The target is an HTH hxlR-type domain-containing protein from unclassified Candidatus Micrarchaeota.

Target sequence: MLGNNKWRLLQEISRLYVPDILEALQNKPMRFTDLKKICKSQKTLTQRLHSLEDCGMVTTEVHKEKKQKVTVLYTLTQKGKSAIEIAQNVTKLS

Starting binder sequence: QLEEMIKSMSFKQLKAMAEMLAEDAIELFEELDEEEEVSPSAKEFRQAFIKLLANLKSSKSARLFKKILKFLKEDAEEAKKKKKKQ

The predicted pose of the binder on its target:
Amino acid sequence: MLGNNKWRLLQEISRLYVPDILEALQNKPMRFTDLKKICKSQKTLTQRLHSLEDCGMVTTEVHKEKKQKVTVLYTLTQKGKSAIEIAQNVTKLS
Amino acid sequence: QLEEMIKSMSFKQLKAMAEMLAEDAIELFEELDEEEEVSPSAKEFRQAFIKLLANLKSSKSARLFKKILKFLKEDAEEAKKKKKKQ
Repeated sequence: MLGNNKWRLLQEISRLYVPDILEALQNKPMRFTDLKKICKSQKTLTQRLHSLEDCGMVTTEVHKEKKQKVTVLYTLTQKGKSAIEIAQNVTKLS
Repeated sequence: QLEEMIKSMSFKQLKAMAEMLAEDAIELFEELDEEEEVSPSAKEFRQAFIKLLANLKSSKSARLFKKILKFLKEDAEEAKKKKKKQ
């Protein structure tokens, strides 16, 4: 049994849809509804985003585009950018 | 320090650690969400990671493995600090 702390990021990167979500966010910040096109299950998407926020790979930004409209965007942190770059390098090297 | 220890590891030491980590990684991946529809990219990463550990032959693969070790260890230390804050 692995210690949860040691392998937390390996565990998270390996979860269903997580590499797809991180790749999408690597391109640009996205709304929840944008990410639903990648992960159709709202329950699963919510669980993945919460987990990614908890481990520090993803954060939210609040953008005020118009007087009454507030947009919440999910974005990669530096840890999140490092994580997906590492995962892509691992896949590419194989 | 942790970064210096990883940086100074010999190739034989890295292979030994990769073998130990491979067993842990297989067990970890078996515990993940196998009941849901399989995500191709997640399965691809899992297989590529195990293959990297099993075929640690080049300086390029060794550098990547060192980067992964540092990344995982740094996060584990951050998580421990958060718990100790009470």

Every structure, gain, loss and tie described here is a computational estimate, not a measurement.

## Candidate 1: L64Y, L72V, D75Q

Following L64Y, L72V and D75Q, the complex is predicted to be far less stable. In the parent, the best design so far, Leu64 lies against the target's Asn89, Val90 and Leu93, Leu72 meets target Trp7, and Asp75 forms salt bridges with target Arg8 and Lys79. The substitutions enlarge one leucine, shrink the other and remove the charge. No reliable pose emerges to show which matters most.

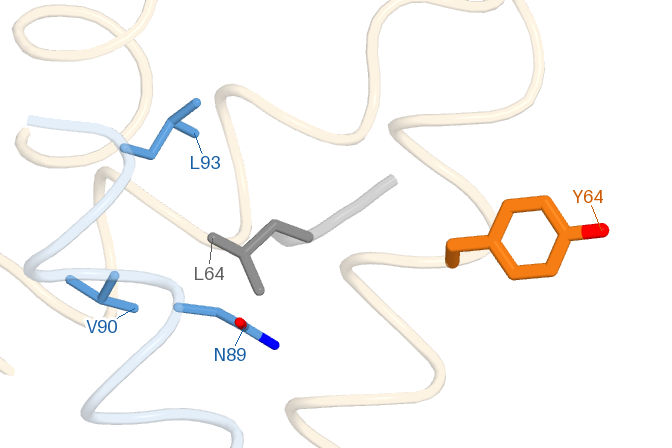
L64Y laid onto the parent's pose near target Asn89, Val90 and Leu93, with the old side chain gray, the new one orange and target residues blue. Dashes in these pictures mark polar contacts in a single prediction; the discussion ignores those that don't recur across predictions.

## Candidate 2: V38F, A48Q, D75V

As long as V38F, A48Q and D75V are included, the binder is expected to fall far short of the parent. Binder Val38 only grazes target Leu16, and Ala48 rests on target Val90. Both become bulkier, while valine at 75 cannot pair with the target's positive charges. Crowding or lost attraction could be responsible, but the pose is too uncertain to tell.

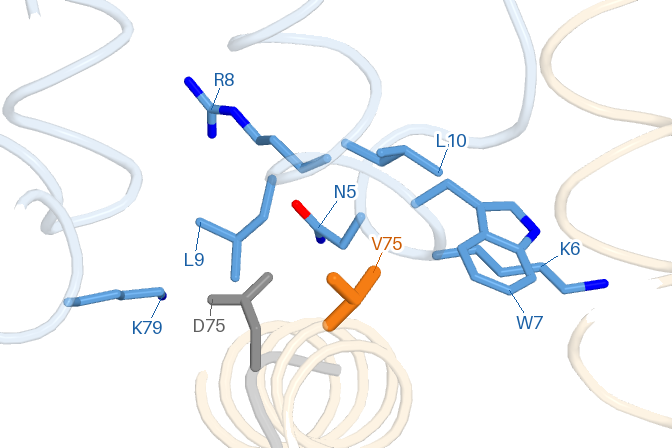
D75V with target Arg8, Leu9 and Lys79.

## Candidate 3: D24S, D75F, A79L

Modelling of D24S, D75F and A79L places the candidate far below the parent, without a dependable pose. The parent's Asp24 touches target Leu2, and its Ala79 brushes target Asn5. Phenylalanine at 75 again removes the partner of target Arg8 and Lys79, a plausible cost that cannot be separated from the other substitutions.

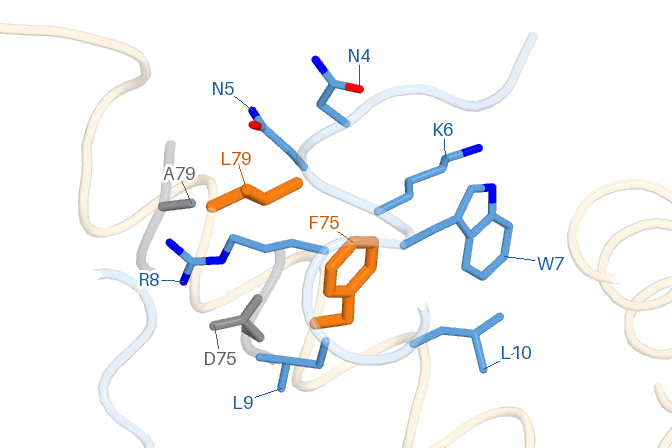
D75F and A79L laid onto the parent's pose near target Asn5, Arg8 and Leu9.

## Candidate 4: S61A, F71I, D75A

With S61A, F71I and D75A, the binder's predicted hold loosens sharply, and its placement becomes unclear. Binder Ser61 hardly reaches target Leu93, but Phe71 spreads across target Leu9, Lys79, Ser82, Ala83 and Ile86, a surface isoleucine may cover less well. Every replacement of Asp75 has accompanied a large drop, which suggests its charge matters, though none is tested alone.

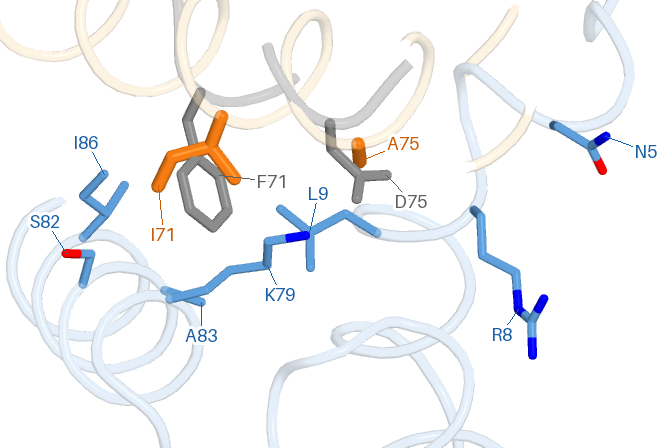
F71I and D75A with target Arg8, Leu9, Lys79, Ala83 and Ile86.

## Candidate 5: S39Y, S41G, F45Y

The S39Y, S41G, F45Y variant's modelled grip is much looser than before. In the parent, Ser39 hydrogen-bonds to the backbone of target Tyr17, and Ser41 to target Asp20. Binder Phe45 sits among target Leu10, Ile13, Ser14, Ala87 and Val90. Tyrosine could bury an unpartnered hydroxyl in that largely nonpolar patch, and glycine may weaken the binder's third helix, but no trustworthy pose confirms either idea.

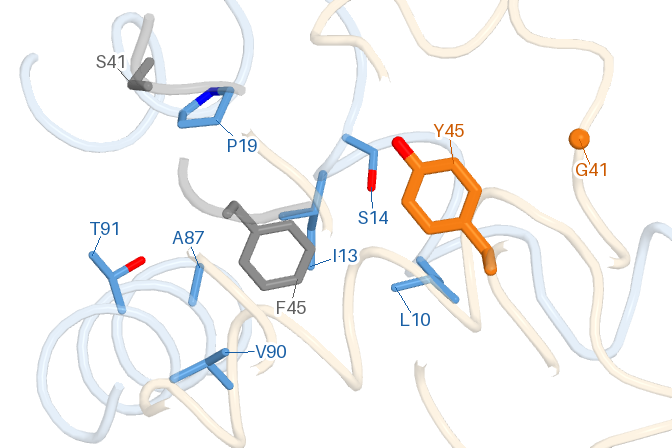
F45Y and S41G laid onto the parent's pose near target Leu10, Ile13, Pro19 and Val90.

## Candidate 6: I68V

The I68V change seems to help predicted binding. Ile68, in the binder's fourth helix, leans on target Ile86, whereas the shorter valine only skims Ile86 and Val90. Elsewhere, binder Asp24 gains a hydrogen bond to target Trp7, while binder Leu28 leaves target Leu2 and binder Glu36 loses its salt bridge to target Arg48. Removing a methyl group may let the helices settle differently, though the contacts give no clear explanation. This candidate becomes the parent.

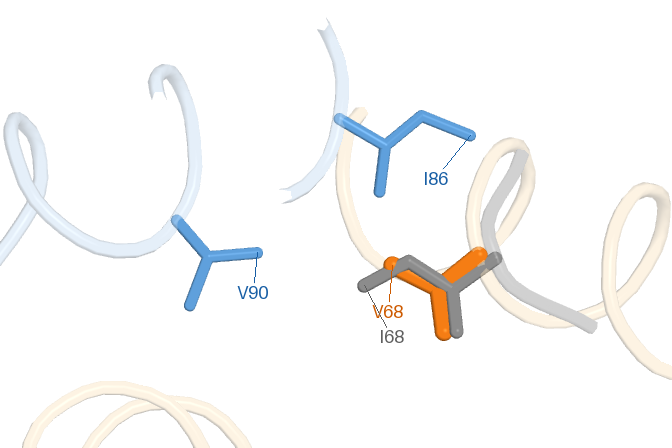
I68V with target Ile86 and Val90.

## Candidate 7: E27H, A42L, A76V

Following E27H, A42L and A76V, the computed complex is much less stable and has no well-defined arrangement. The parent's Glu27 makes no lasting target contact, Ala42 nestles against target Leu16 and Pro19, and Ala76 just reaches target Lys6. Either alanine may occupy a space too tight for its replacement. The parent is kept.

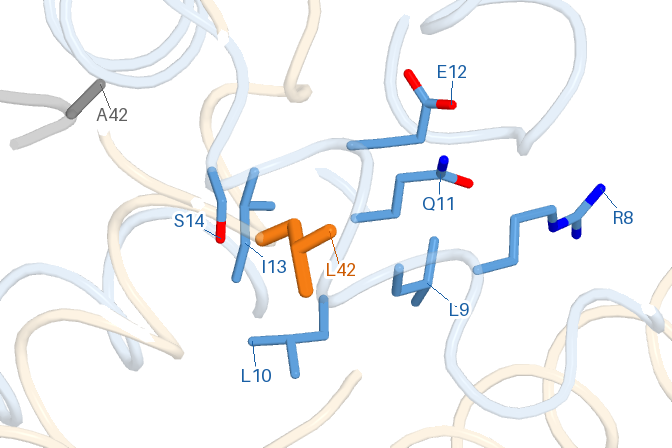
A42L laid onto the parent's pose near target Gln11, Ile13 and Ser14.

## Candidate 8: L28I, E35R, K60E

As long as L28I, E35R and K60E are included, the binder is predicted to outbind the parent. In the binder's second helix, Ile28 keeps leucine's contact with target Gln11 but trades Leu10 for Trp7, whose flat ring suits a hydrocarbon neighbour. Binder position 35 stays clear of the target, and 60 touches target Leu93 with either charge.

Binder Glu36 also regains its salt bridge to target Arg48 and bonds to the backbone of target Leu16, although binder Ser39 and Ala42 lose contacts. The credit cannot be divided, and all three substitutions carry forward.

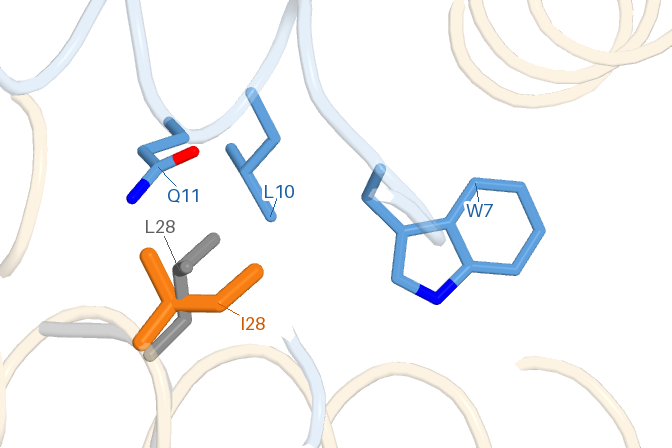
L28I with target Trp7, Leu10 and Gln11.

## Candidate 9: L72M

Modelling of L72M puts it far below the parent. Binder Leu72 fits against target Trp7, Leu9 and Leu10, and methionine keeps Trp7 and Leu10 but misses Leu9. New contacts appear elsewhere, yet binder Asp24 loses its hydrogen bond to Trp7 and binder Phe29 parts from Leu10. Both side chains are hydrophobic, so shape is the likely issue: branched leucine seems to fill this site better than a flexible, unbranched chain. Leu72 stays.

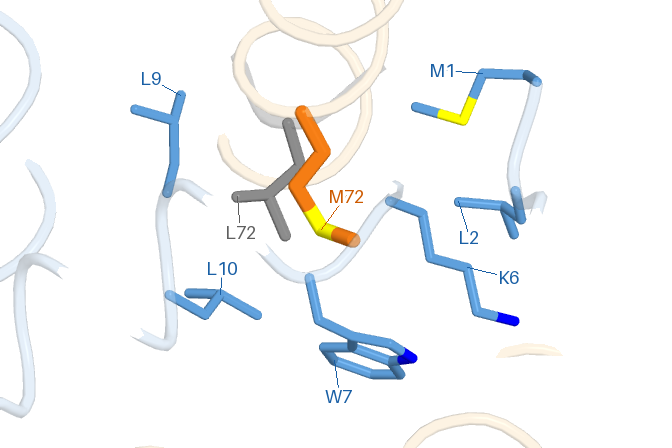
L72M with target Trp7, Leu9 and Leu10.

## Candidate 10: S41R

With S41R, the binder's predicted hold is essentially unchanged. Binder Ser41 hydrogen-bonds to target Asp20. Arginine reaches further, lying along target Pro19 and Asp20, forming a salt bridge with Glu23 and hydrogen-bonding to Thr91. The cost of ordering a long side chain and stripping water from its charge may offset these additions. The parent keeps its serine.

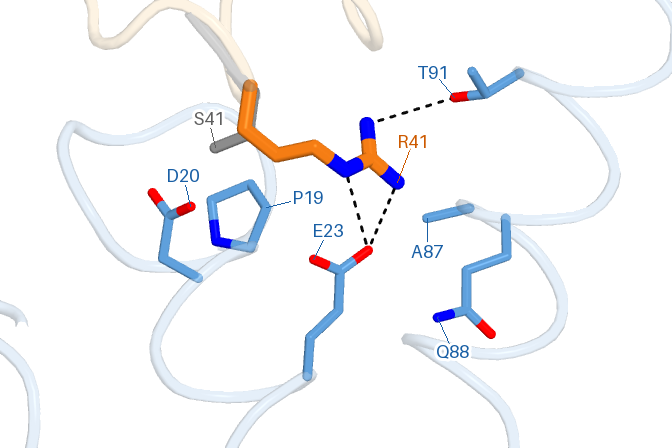
S41R with target Pro19, Asp20, Glu23 and Thr91.

## Candidate 11: V38S

The V38S variant's computed grip is far looser than before, with no convincing pose. Val38, in the loop between the binder's second and third helices, makes only glancing contact with target Leu16, too little to explain the drop. Its branched side chain may instead help shape the loop. Valine is retained.

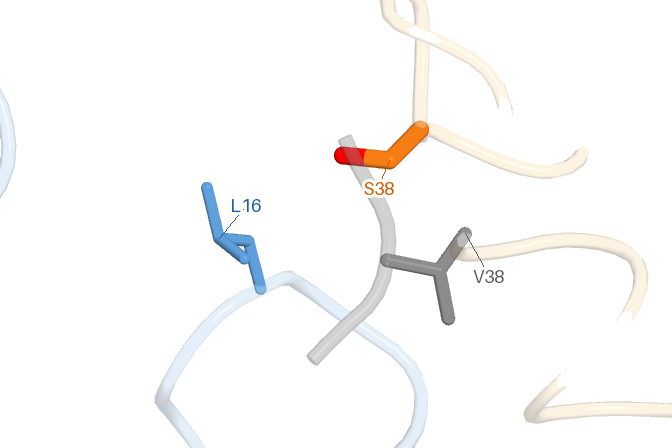
V38S laid onto the parent's pose beside target Leu16.

## Candidate 12: I28L, E60K, F71I

Together, I28L, E60K and F71I seem to hurt predicted binding badly. The first two restore starting residues: Leu28 swings from target Trp7 back to Leu10, and Lys60 still meets target Leu93. Ile71 keeps most of phenylalanine's neighbours but no longer reaches target Lys79. Despite some gains elsewhere, binder Asp24 loses its bond to Trp7, and binder Leu32 leaves target Ser14 and Arg15. The reversions and the lost ring could each contribute, and none is adopted.

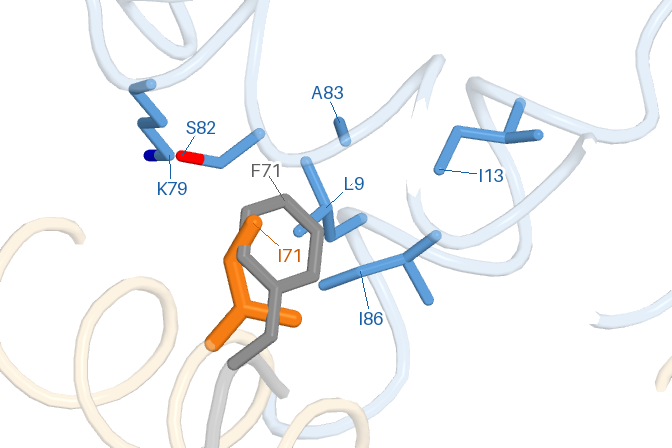
F71I with target Leu9, Lys79, Ser82, Ala83 and Ile86.

## Candidate 13: A42K, F45V, E78T

Following A42K, F45V and E78T, the modelled complex is far less stable, and the binder has no settled position. Lysine puts a long, charged chain where Ala42 meets target Pro19. Valine probably leaves much of Phe45's hydrophobic site empty, and threonine cannot reproduce Glu78's salt bridge to target Lys79. Any of these could be costly.

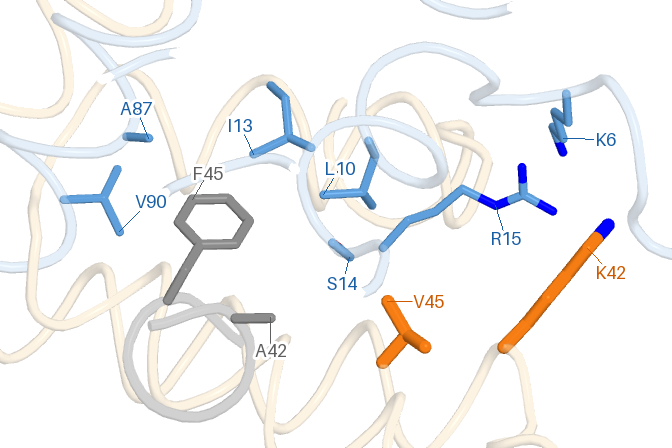
F45V and A42K laid onto the parent's pose near target Leu10, Ile13, Ala87 and Val90.

## Candidate 14: S41R, A42V, E44R

As long as S41R, A42V and E44R are included, the binder is expected to outperform the parent. Arg41 now forms salt bridges with both Asp20 and Glu23 of the target, and Val42 keeps alanine's contact with target Pro19. Arg44 is only loosely in touch with target Thr91, where glutamate sat closer. Binder Phe45 gains target Ser14, while binder Phe71 slips off target Lys79.

Since S41R alone is neutral, the gain appears to need one or both companions. Valine may add snug packing, or replacing Glu44 may free Arg41 to face the target's acids. All three enter the parent.

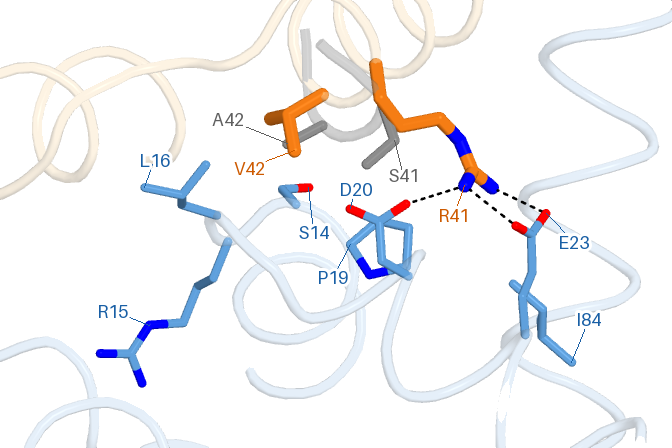
S41R and A42V with target Pro19, Asp20 and Glu23.

## Candidate 15: D24E, A48D, E78Q

Modelling of D24E, A48D and E78Q ranks the candidate well below the parent by a wide margin and yields no credible pose. Lengthening binder Asp24 could spoil its hydrogen bond to target Trp7. Aspartate at 48 brings a charge to the nonpolar target Val90, and glutamine at 78 removes the charge that pairs with target Lys79. Their separate effects remain unknown.

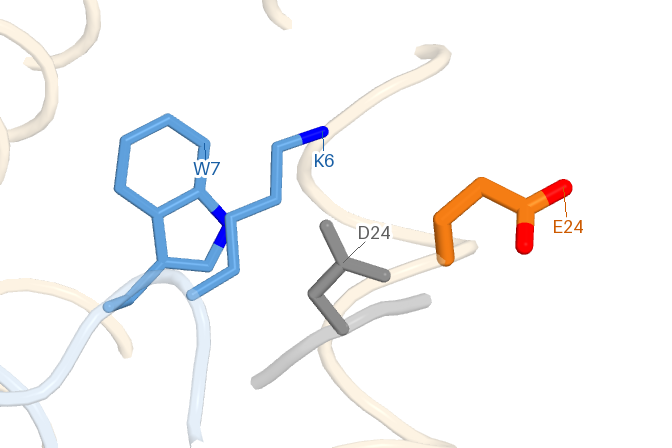
D24E laid onto the parent's pose near target Lys6 and Trp7.

## Candidate 16: V38T, K73L, A79Q

With V38T, K73L and A79Q, the predicted hold tightens. Binder Ala79 has no steady partner, but glutamine reaches far enough to hydrogen-bond to the backbone of target Asn5 and lie against Arg8. Leu73 keeps lysine's contact with target Trp7, now with a wholly nonpolar side chain. Thr38 brushes target Leu16 and, unlike serine, preserves valine's branching, consistent with a role in loop shape.

Binder Arg46 also meets target Ser14, although binder Glu36 loses its bond to Leu16 and binder Lys82 approaches the like-charged Arg8. The three substitutions carry forward as a group.

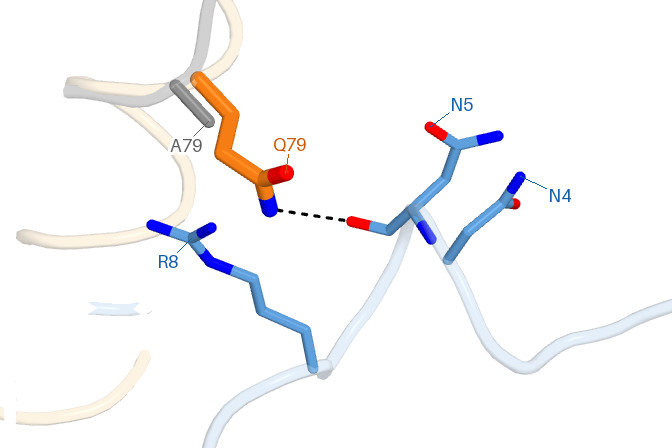
A79Q with target Asn4, Asn5 and Arg8.

## Candidate 17: E23K, D24S, F71L

The E23K, D24S, F71L variant's predicted grip is much looser than before. Binder position 23 stays out of the interface. Ser24 still touches target Trp7 but lacks aspartate's hydrogen bond, and Leu71 keeps target Leu9, Ala83 and Ile86 while losing Ser82. Binder Gln79 also loses its bond to target Asn5. The shorter polar group and the missing ring are both plausible causes, and the parent stands.

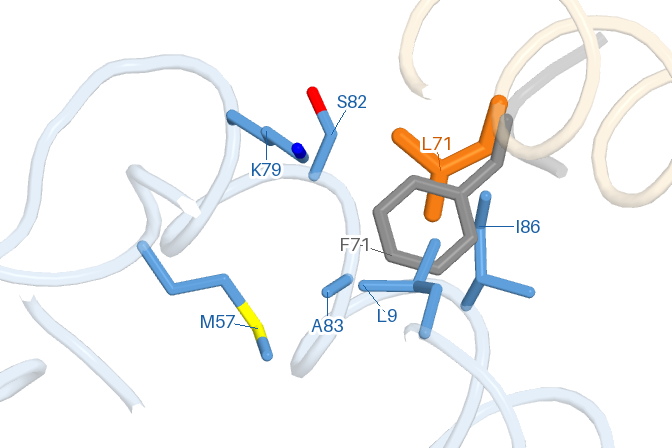
F71L with target Leu9, Ser82, Ala83 and Ile86.

## Candidate 18: E27D, R41Q, F45H

The combination of E27D, R41Q and F45H seems to hurt computed binding severely, leaving the pose unresolved. Binder Glu27 has no stable target partner to lose. Glutamine, however, cannot keep Arg41's salt bridges to target Asp20 and Glu23, and histidine brings a smaller, polar ring to Phe45's hydrophobic site. These are the likelier liabilities, though neither is isolated.

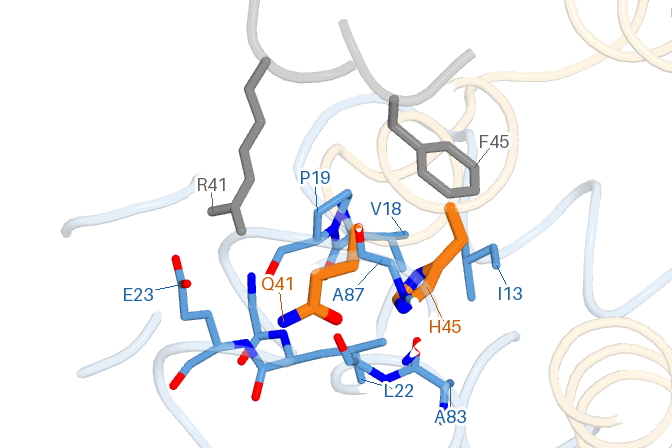
F45H and R41Q laid onto the parent's pose near target Ile13, Pro19, Glu23 and Ala87.

## What the predictions favor

Candidate 16 is the best design overall, with a confidently modelled interface and predicted binding far better than the start. It carries L28I, E35R, V38T, S41R, A42V, E44R, K60E, I68V, K73L and A79Q.

Final binder sequence: QLEEMIKSMSFKQLKAMAEMLAEDAIEIFEELDEREETSPRVKRFRQAFIKLLANLKSSESARLFKKVLKFLLEDAEEQKKKKKKQ

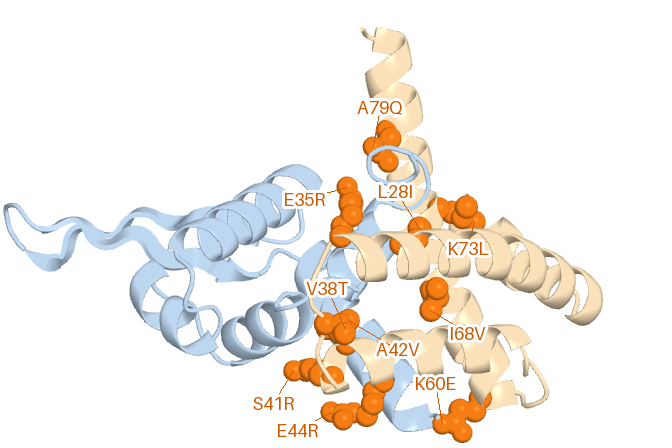
The whole final complex, with the target pale blue, the binder pale orange and side chains that differ from the start as orange spheres.

The predictions favor a hydrophobic centre with closely matched shapes. Binder Phe45 and Phe49 cover target Leu10 and Val90, Phe71 spans target Leu9, Ala83 and Ile86, and Leu64 meets target Val90 and Leu93. Target Trp7 gathers binder Leu21, Ile28, Leu72 and Leu73, along with a hydrogen bond from Asp24.

Around that centre, the models favor complementary charges: binder Asp75 for target Arg8 and Lys79, Glu78 for Lys79, and Glu36 for Arg15 and Arg48. Binder Arg41 answers target Asp20 and Glu23, with a gain seen only alongside Val42 and Arg44. Binder Gln79 adds a bond to the target backbone. The preferred designs also keep compact side chains at binder positions 42, 48 and 68, and valine or threonine at 38.

The clearest things to avoid are methionine at binder position 72 and serine at 38, each a large predicted loss on its own. Replacing binder Asp24, Phe45, Phe71, Asp75 or Glu78 also looks unfavorable, though that evidence comes only from combined substitutions.